# Shaping a minibinder against a stress-response A/B barrel protein

The starting design was a 91-residue minibinder that laid two helices and a short tail against its target, a stress-response A/B barrel domain-containing protein from Micrococcales.

Target sequence: MIAHVAVFTFGPEMTEERTEALAVELRAMALRIPSIKRYTAGPNLRMRPGGADFGVVAVLEDQAGIDAYLDSPDHVDLVTTSIAPFLVQRQAVQVELPDDWAPLWEG

Starting binder: SYIIFRRQIRAARRMIRNLRRYQRRLSRRDASDDDSSDDSRRERRRLRRALREAERLLREAVRALRGGASDESILRILRRAFRRILRFDYV

All structures and binding effects here were predicted by computer, and none was measured.

The binder's first helix ran along the target's Thr80, Ala84 and Leu87 and formed a salt bridge to its Glu13. The third helix covered the target's Val76, Val79, Thr80 and Ala84, with salt bridges to Asp71 and Asp77. The tail met a target strand at Arg90, Ala92 and Gln94. Each round changed the parent sequence, meaning the best binder so far, and was judged against it.

## Round 1: Arg14Trp + Arg83Tyr

Arg14, on the first helix, hydrogen-bonded to the backbone of the target's Leu87, while Arg83, on the third, only grazed the target's Asp71. The variant ranked worse. No reliable binding pose emerged, so losing the Arg14 bond was only one possible cause.

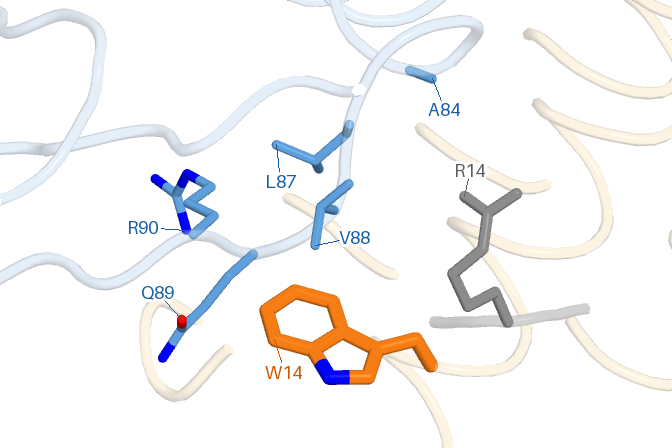
Arg14Trp near the target's Ala84, Leu87 and Arg90, with the old side chain gray, the new one orange and target residues blue. Here and below, any dashes link polar atoms that lie close in one sampled model; some don't hold up in repeat predictions, and the text doesn't count them.

## Round 2: Arg48Lys + Val91Phe

Arg48, on the second helix, had no lasting contact. Val91, the last residue, lay against the target's Arg90 and shared a backbone hydrogen bond with it. The modelled interaction got stronger, and this became the parent sequence. Phe91 kept both contacts and also reached the target's Leu87, while Lys48 stayed uninvolved. The larger nonpolar surface probably helped, though the changes were not tested separately.

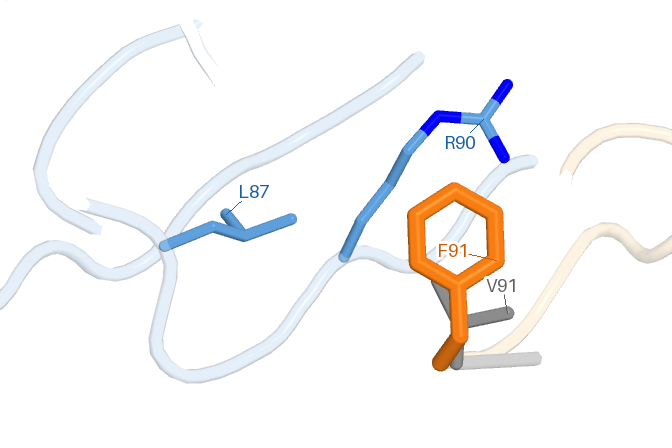
Val91Phe beside the target's Leu87 and Arg90.

## Round 3: Arg14Ala + Leu86Ile

Arg14 now bonded to the target's backbone at Ala84 and Leu87, and Leu86, on the third helix, rested on the target's Val76 and Val79. The result was a poorer predicted binder. Ala14 could not make those bonds. Ile86 added the target's Leu70, but the pose shifted and the binder's Met15 lost its packing, plausibly outweighing the gains.

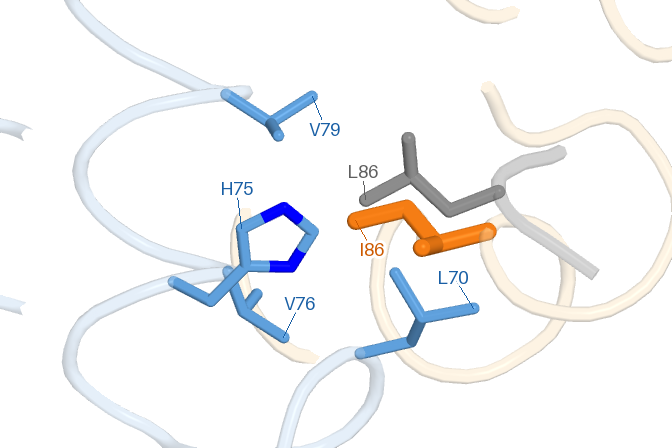
Leu86Ile among the target's Leu70, His75, Val76 and Val79.

## Round 4: Met15Lys + Arg79Glu

Met15, on the first helix, covered the target's Ala84 and Leu87. Arg79, on the third, lay on the target's Val76 and Asp77 and formed a salt bridge with the latter. This pair ranked far worse, with no dependable pose. Glutamate would likely repel that aspartate, and lysine would bring charge to a nonpolar patch.

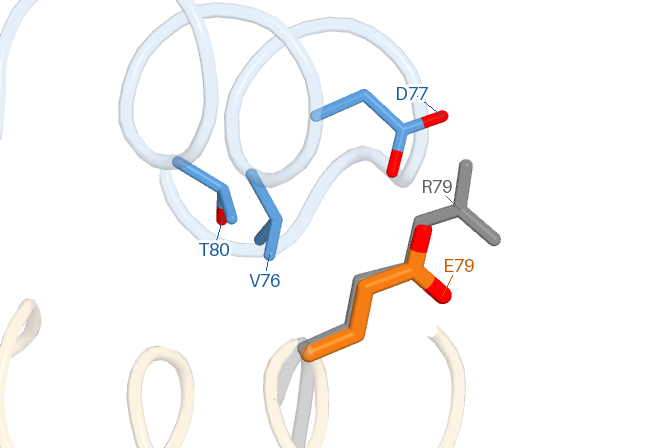
Arg79Glu, with the variant laid onto the earlier design's pose, near the target's Val76, Asp77 and Thr80.

## Round 5: Ile4Leu + Phe91Trp

Ile4, early in the first helix, had no regular partner, and Phe91 sat on the target's Leu87 and Arg90. The variant was a better predicted binder and took over as parent sequence. Leu4 reached the target's Pro85, as did the binder's Arg7, while Trp91 extended to the target's Val79. The binder's Asp89 gained a salt bridge to the target's Arg90. Broader nonpolar packing apparently made up for the tail's lost backbone bonds.

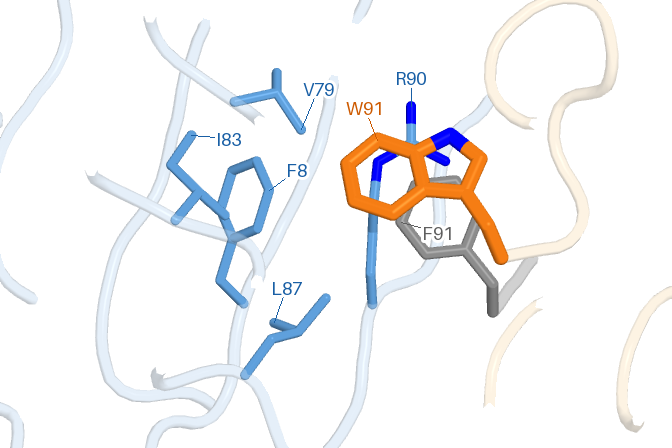
Phe91Trp with the target's Phe8, Val79, Ile83, Leu87 and Arg90.

## Round 6: Leu4Gly + Gln8Asn

Leu4 leaned on the target's Pro85, and Gln8, one turn along, bonded to the backbone of the target's Thr80. The modelled interaction got weaker. Asn8 preserved the bond, but Gly4 lost the proline contact. Glycine was the likelier cause, since it offers no side chain and tends to loosen helices.

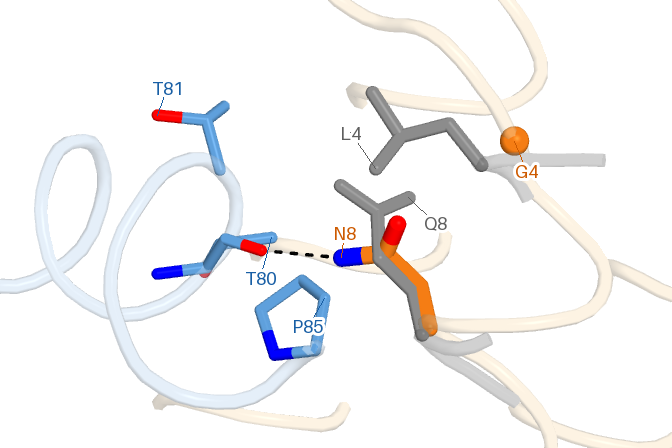
Gln8Asn and Leu4Gly near the target's Thr80, Thr81 and Pro85.

## Round 7: Arg79Met + Arg87Ile

These third-helix arginines formed salt bridges to the target, Arg79 with Asp77 and Arg87 with Asp71. Replacing them gave a far poorer predicted binder that could not be placed with confidence. Neither new side chain carried a charge, which probably left both aspartates without partners.

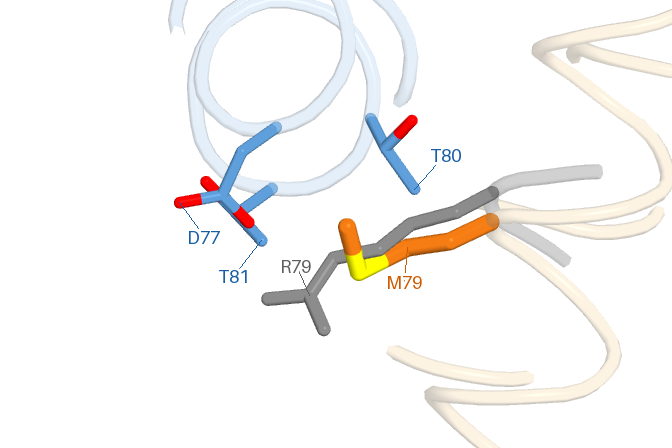
Arg79Met near the target's Asp77, Thr80 and Thr81.

## Round 8: Arg79Ile + Asp89Leu

Arg79 paired with the target's Asp77. In the tail, Asp89 paired with the target's Arg90 and hydrogen-bonded to its Gln94. The design ranked worse. Ile79 settled on the target's Thr80, and Leu89 hardly reached Arg90. New contacts elsewhere, including backbone bonds from the tail, seemingly could not replace two salt bridges.

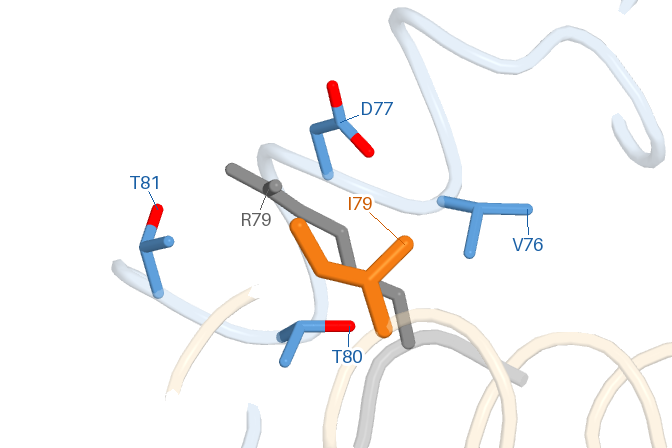
Arg79Ile beside the target's Val76, Asp77 and Thr80.

## Round 9: Phe82Thr + Leu86Phe

On the third helix, Phe82 covered the target's Thr80 and Ala84, and Leu86 covered its Val76 and Val79. The modelled interaction got much weaker. Thr82 touched the target's Val76 and bonded to Thr80 but left Ala84. Phe86 spread onto the target's Leu70 and His75, and the binder's Gln8 lost its backbone bond. Moving the bulk one turn along probably spoiled the fit, despite the extra contacts.

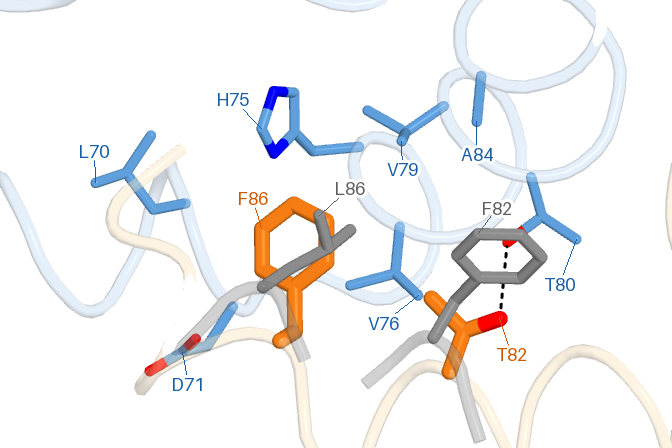
Leu86Phe and Phe82Thr along the target's Leu70, His75, Val76, Val79, Thr80 and Ala84.

## Round 10: Arg87Ser + Asp89Gln

Arg87 formed a salt bridge with the target's Asp71, and Asp89 engaged the target's Arg90 and Gln94. This was a poorer predicted binder. Short Ser87 only brushed Asp71. Gln89 still bonded to Gln94 and made a backbone hydrogen bond with Arg90, suggesting that neutral polar contacts were an incomplete substitute for charge pairs.

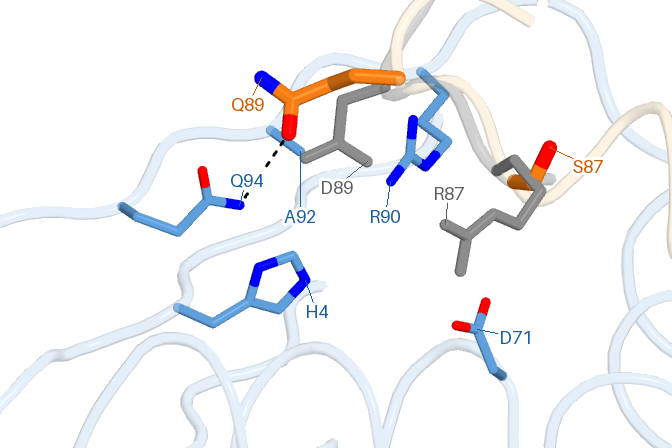
Asp89Gln and Arg87Ser near the target's Asp71, Arg90 and Gln94.

## Round 11: Leu78Arg + Leu86Tyr

Leu78, on the third helix, skimmed the target's Thr80, while Leu86 sat on the target's Val76 and Val79. The variant ranked far worse and yielded no trustworthy pose. Tyrosine may have been too bulky there, as phenylalanine may have been, or the new arginine may have disturbed the binder's own packing.

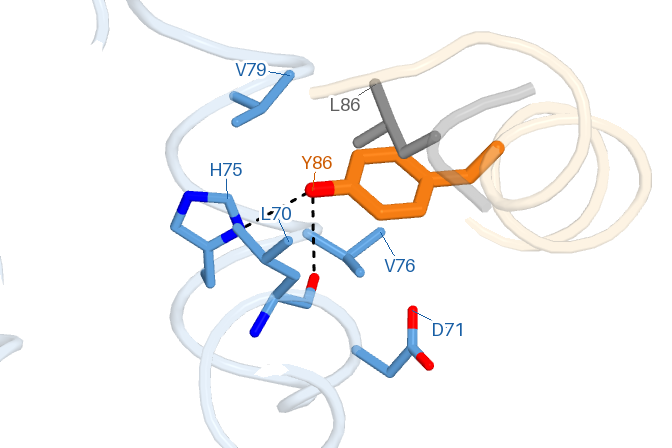
Leu86Tyr near the target's Leu70, His75, Val76 and Val79.

## Round 12: Leu4Ala + Arg14Met

Leu4 touched the target's Pro85, and Arg14 bonded to the backbone of the target's Leu87. The modelled interaction weakened greatly. Neither replacement held a contact, and the binder's Gln8 traded its bond to the target's Thr80 for simple packing. With alanine too short and methionine unable to donate a side-chain hydrogen bond, the first helix probably lost much of its hold.

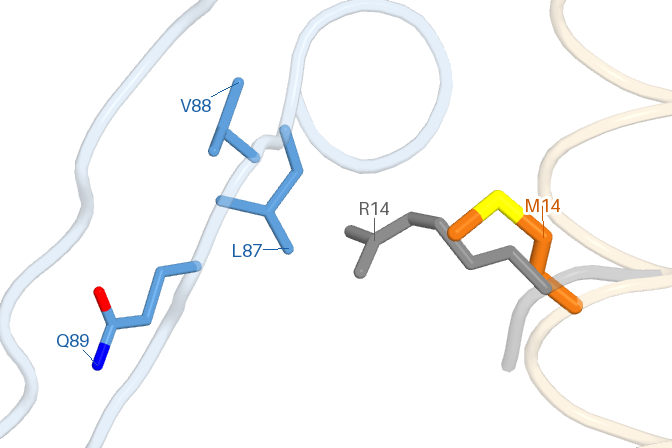
Arg14Met near the target's Leu87, Val88 and Gln89.

## Round 13: Leu4Tyr + Asp89Tyr

Leu4 rested on the target's Pro85, and Asp89 bound the target's Arg90 and Gln94. Two tyrosines made a much poorer predicted binder. Tyr4 moved to the target's Thr81, while Tyr89 lay on Arg90 with a backbone bond but no salt bridge. The binder's Met15 also left the target's Ala84. Although Trp91 gained contacts, the displaced ones seemed to matter more.

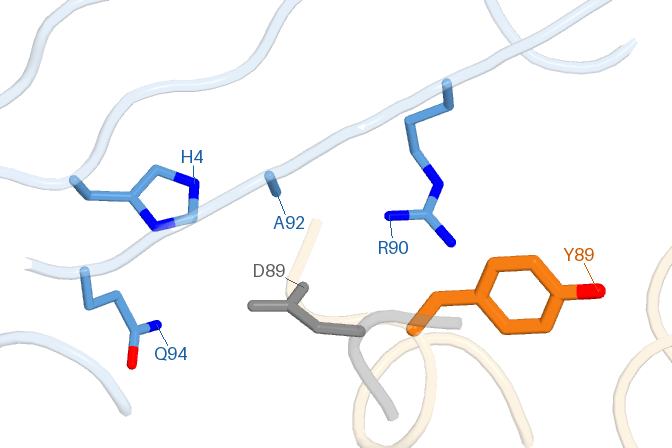
Asp89Tyr with the target's His4, Arg90, Ala92 and Gln94.

## Round 14: Gln8Ile + Leu78Phe

Both positions faced the target's Thr80, with Gln8 bonding to its backbone and Leu78 making only glancing contact. The pair ranked better and became the parent sequence. Ile8 packed against the threonine, while Phe78 remained marginal. Nonpolar cover may have suited the threonine's methyl group better than a hydrogen bond competing with water, but neither change could be credited alone.

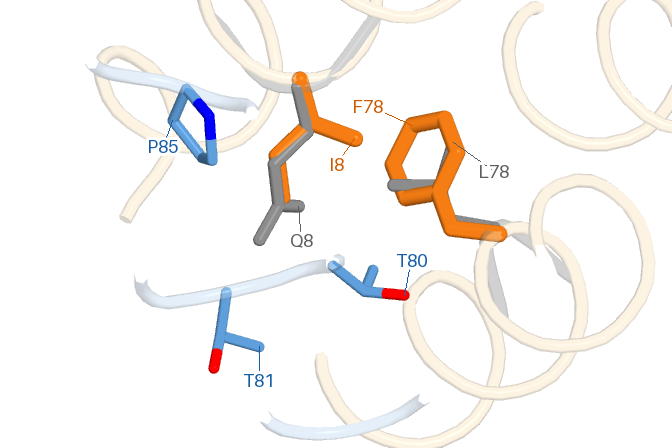
Gln8Ile and Leu78Phe near the target's Thr80, Thr81 and Pro85.

## Round 15: Arg25Glu + Trp91Phe

Arg25, on the first helix, had no stable contact, whereas Trp91 now spanned the target's Val79, Ile83, Leu87 and Arg90. The modelled interaction got weaker. Glu25 found no partner, and Phe91 kept only Leu87 and Arg90. The smaller ring's shorter reach was the likely explanation.

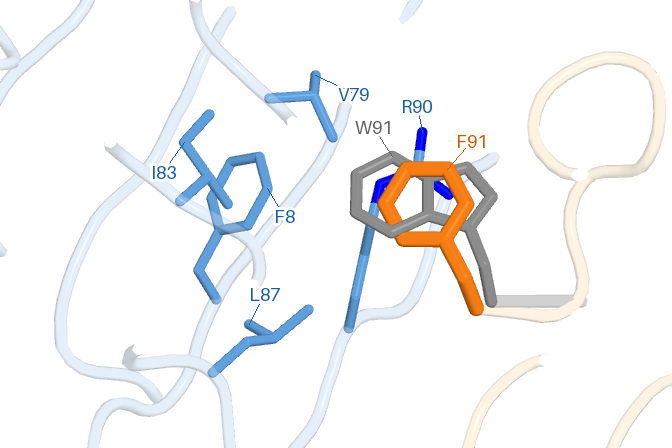
Trp91Phe among the target's Val79, Ile83, Leu87 and Arg90.

## Round 16: Arg83Ala + Trp91Phe

Arg83 just grazed the target's Val76, and Trp91 filled the patch from the target's Val79 to its Arg90. The variant ranked worse. Ala83 remained peripheral, while Phe91 again missed the target's Val79 and Ile83. The tail regained backbone bonds but lost its Asp89 salt bridge. A second decline with a different companion change strengthened the case for tryptophan.

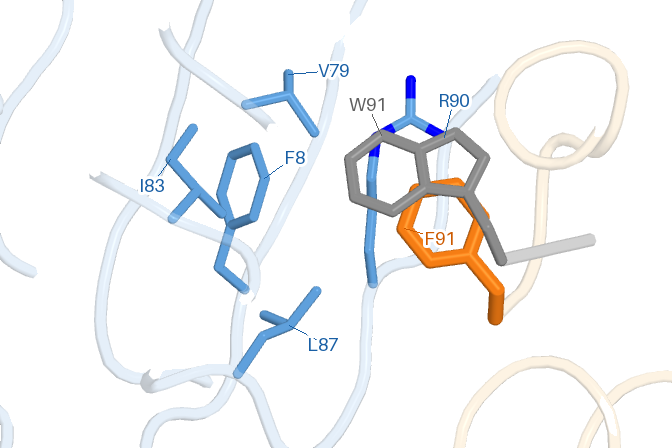
Trp91Phe with the target's Phe8, Val79, Ile83, Leu87 and Arg90.

## Round 17: Phe5Leu + Glu43Ala

Neither Phe5, on the first helix, nor Glu43, on the second, held a contact with the target. The design ranked about the same, and the parent sequence was retained. The replacements also stayed clear of the interface, which probably explained the tolerance.

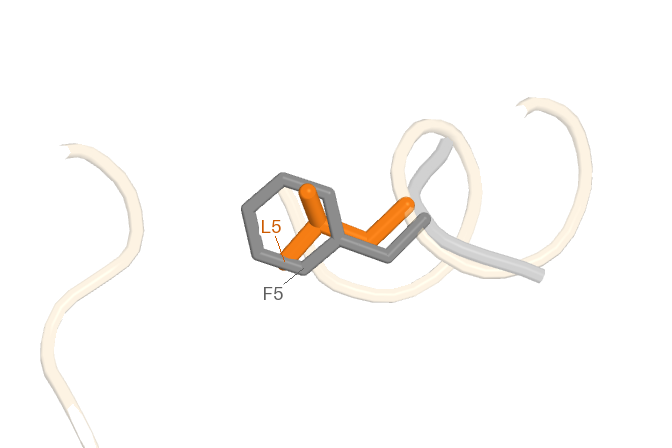
Phe5Leu, with no target residue close enough to be drawn.

## Round 18: Arg79Lys + Trp91Phe

Arg79 lay on the target's Asp77 and Thr80 and paired with the aspartate, while Trp91 covered the target's Val79, Ile83, Leu87 and Arg90. The outcome was a far poorer predicted binder. Lys79 kept arginine's contacts, but Phe91 retained only Arg90. Arginine's broader, flat charged group may also have mattered, though the contacts did not fully explain so large a drop.

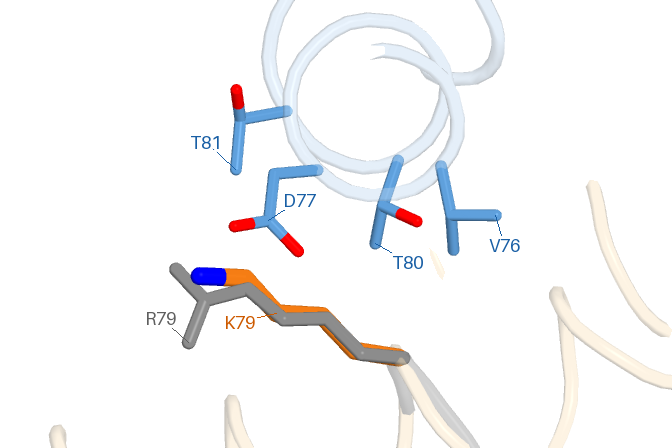
Arg79Lys beside the target's Val76, Asp77 and Thr80.

## Round 19: Asp89Leu + Tyr90Pro

Asp89 engaged the target's Arg90 and Gln94, while its binder neighbor Tyr90 had no consistent partner. The modelled interaction got weaker. Pro90 packed on the target's Arg90 and made a backbone bond with it, but Leu89 gave up both polar links, and Met15 left the target's Ala84. Losing the aspartate was again a plausible cause.

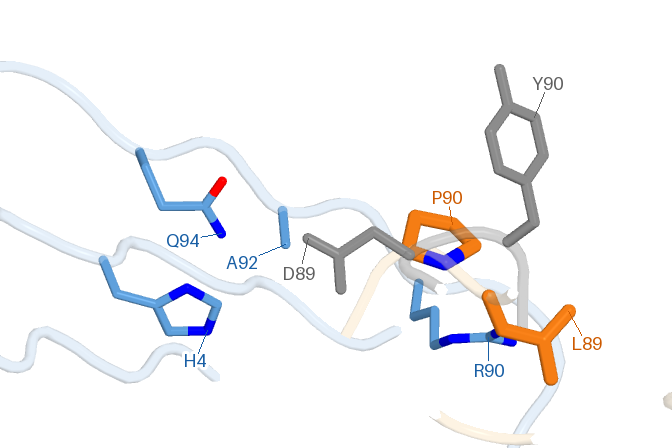
Asp89Leu and Tyr90Pro near the target's His4, Arg90, Ala92 and Gln94.

## The resulting design and what the target wants

The best design came from round 14. It carried Ile4Leu + Gln8Ile + Arg48Lys + Leu78Phe + Val91Trp, ranked far better than the start and had a confidently predicted interface.

Final binder: SYILFRRIIRAARRMIRNLRRYQRRLSRRDASDDDSSDDSRRERRRLKRALREAERLLREAVRALRGGASDESILRIFRRAFRRILRFDYW

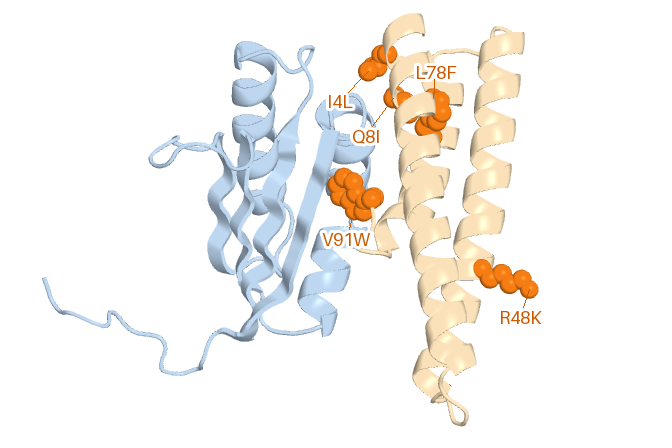
The whole final complex, with the target pale blue, the binder pale orange and side chains that differ from the start as orange spheres.

The predictions favored well-fitted nonpolar side chains over the target's stretch from Val76 to Leu87. On the binder's first helix, that meant Leu4 against the target's Pro85, Ile8 against Thr80, and Ala11 and Met15 against Ala84, with the binder's Arg7 lying on Glu13 and Pro85. On the third helix, it meant Phe82 over the target's Thr80 and Ala84, and Leu86 on its two valines. At binder position 91, tryptophan was preferred, apparently because it reached the target's Val79 and Ile83 as well as Leu87 and Arg90.

Around this patch, the predictions favored three charge pairs: binder Arg79 with target Asp77, binder Arg87 with target Asp71, and binder Asp89 with target Arg90. They also favored keeping the binder's Arg14, although its backbone bond was not a steady feature of the final model.

Changes always came in pairs, so these preferences were inferred. The predictions argued against removing those charges, putting lysine at binder position 15 or 79, placing a tiny residue or tyrosine at 4, shrinking 82 or 91, and swapping Leu86 for isoleucine or an aromatic ring.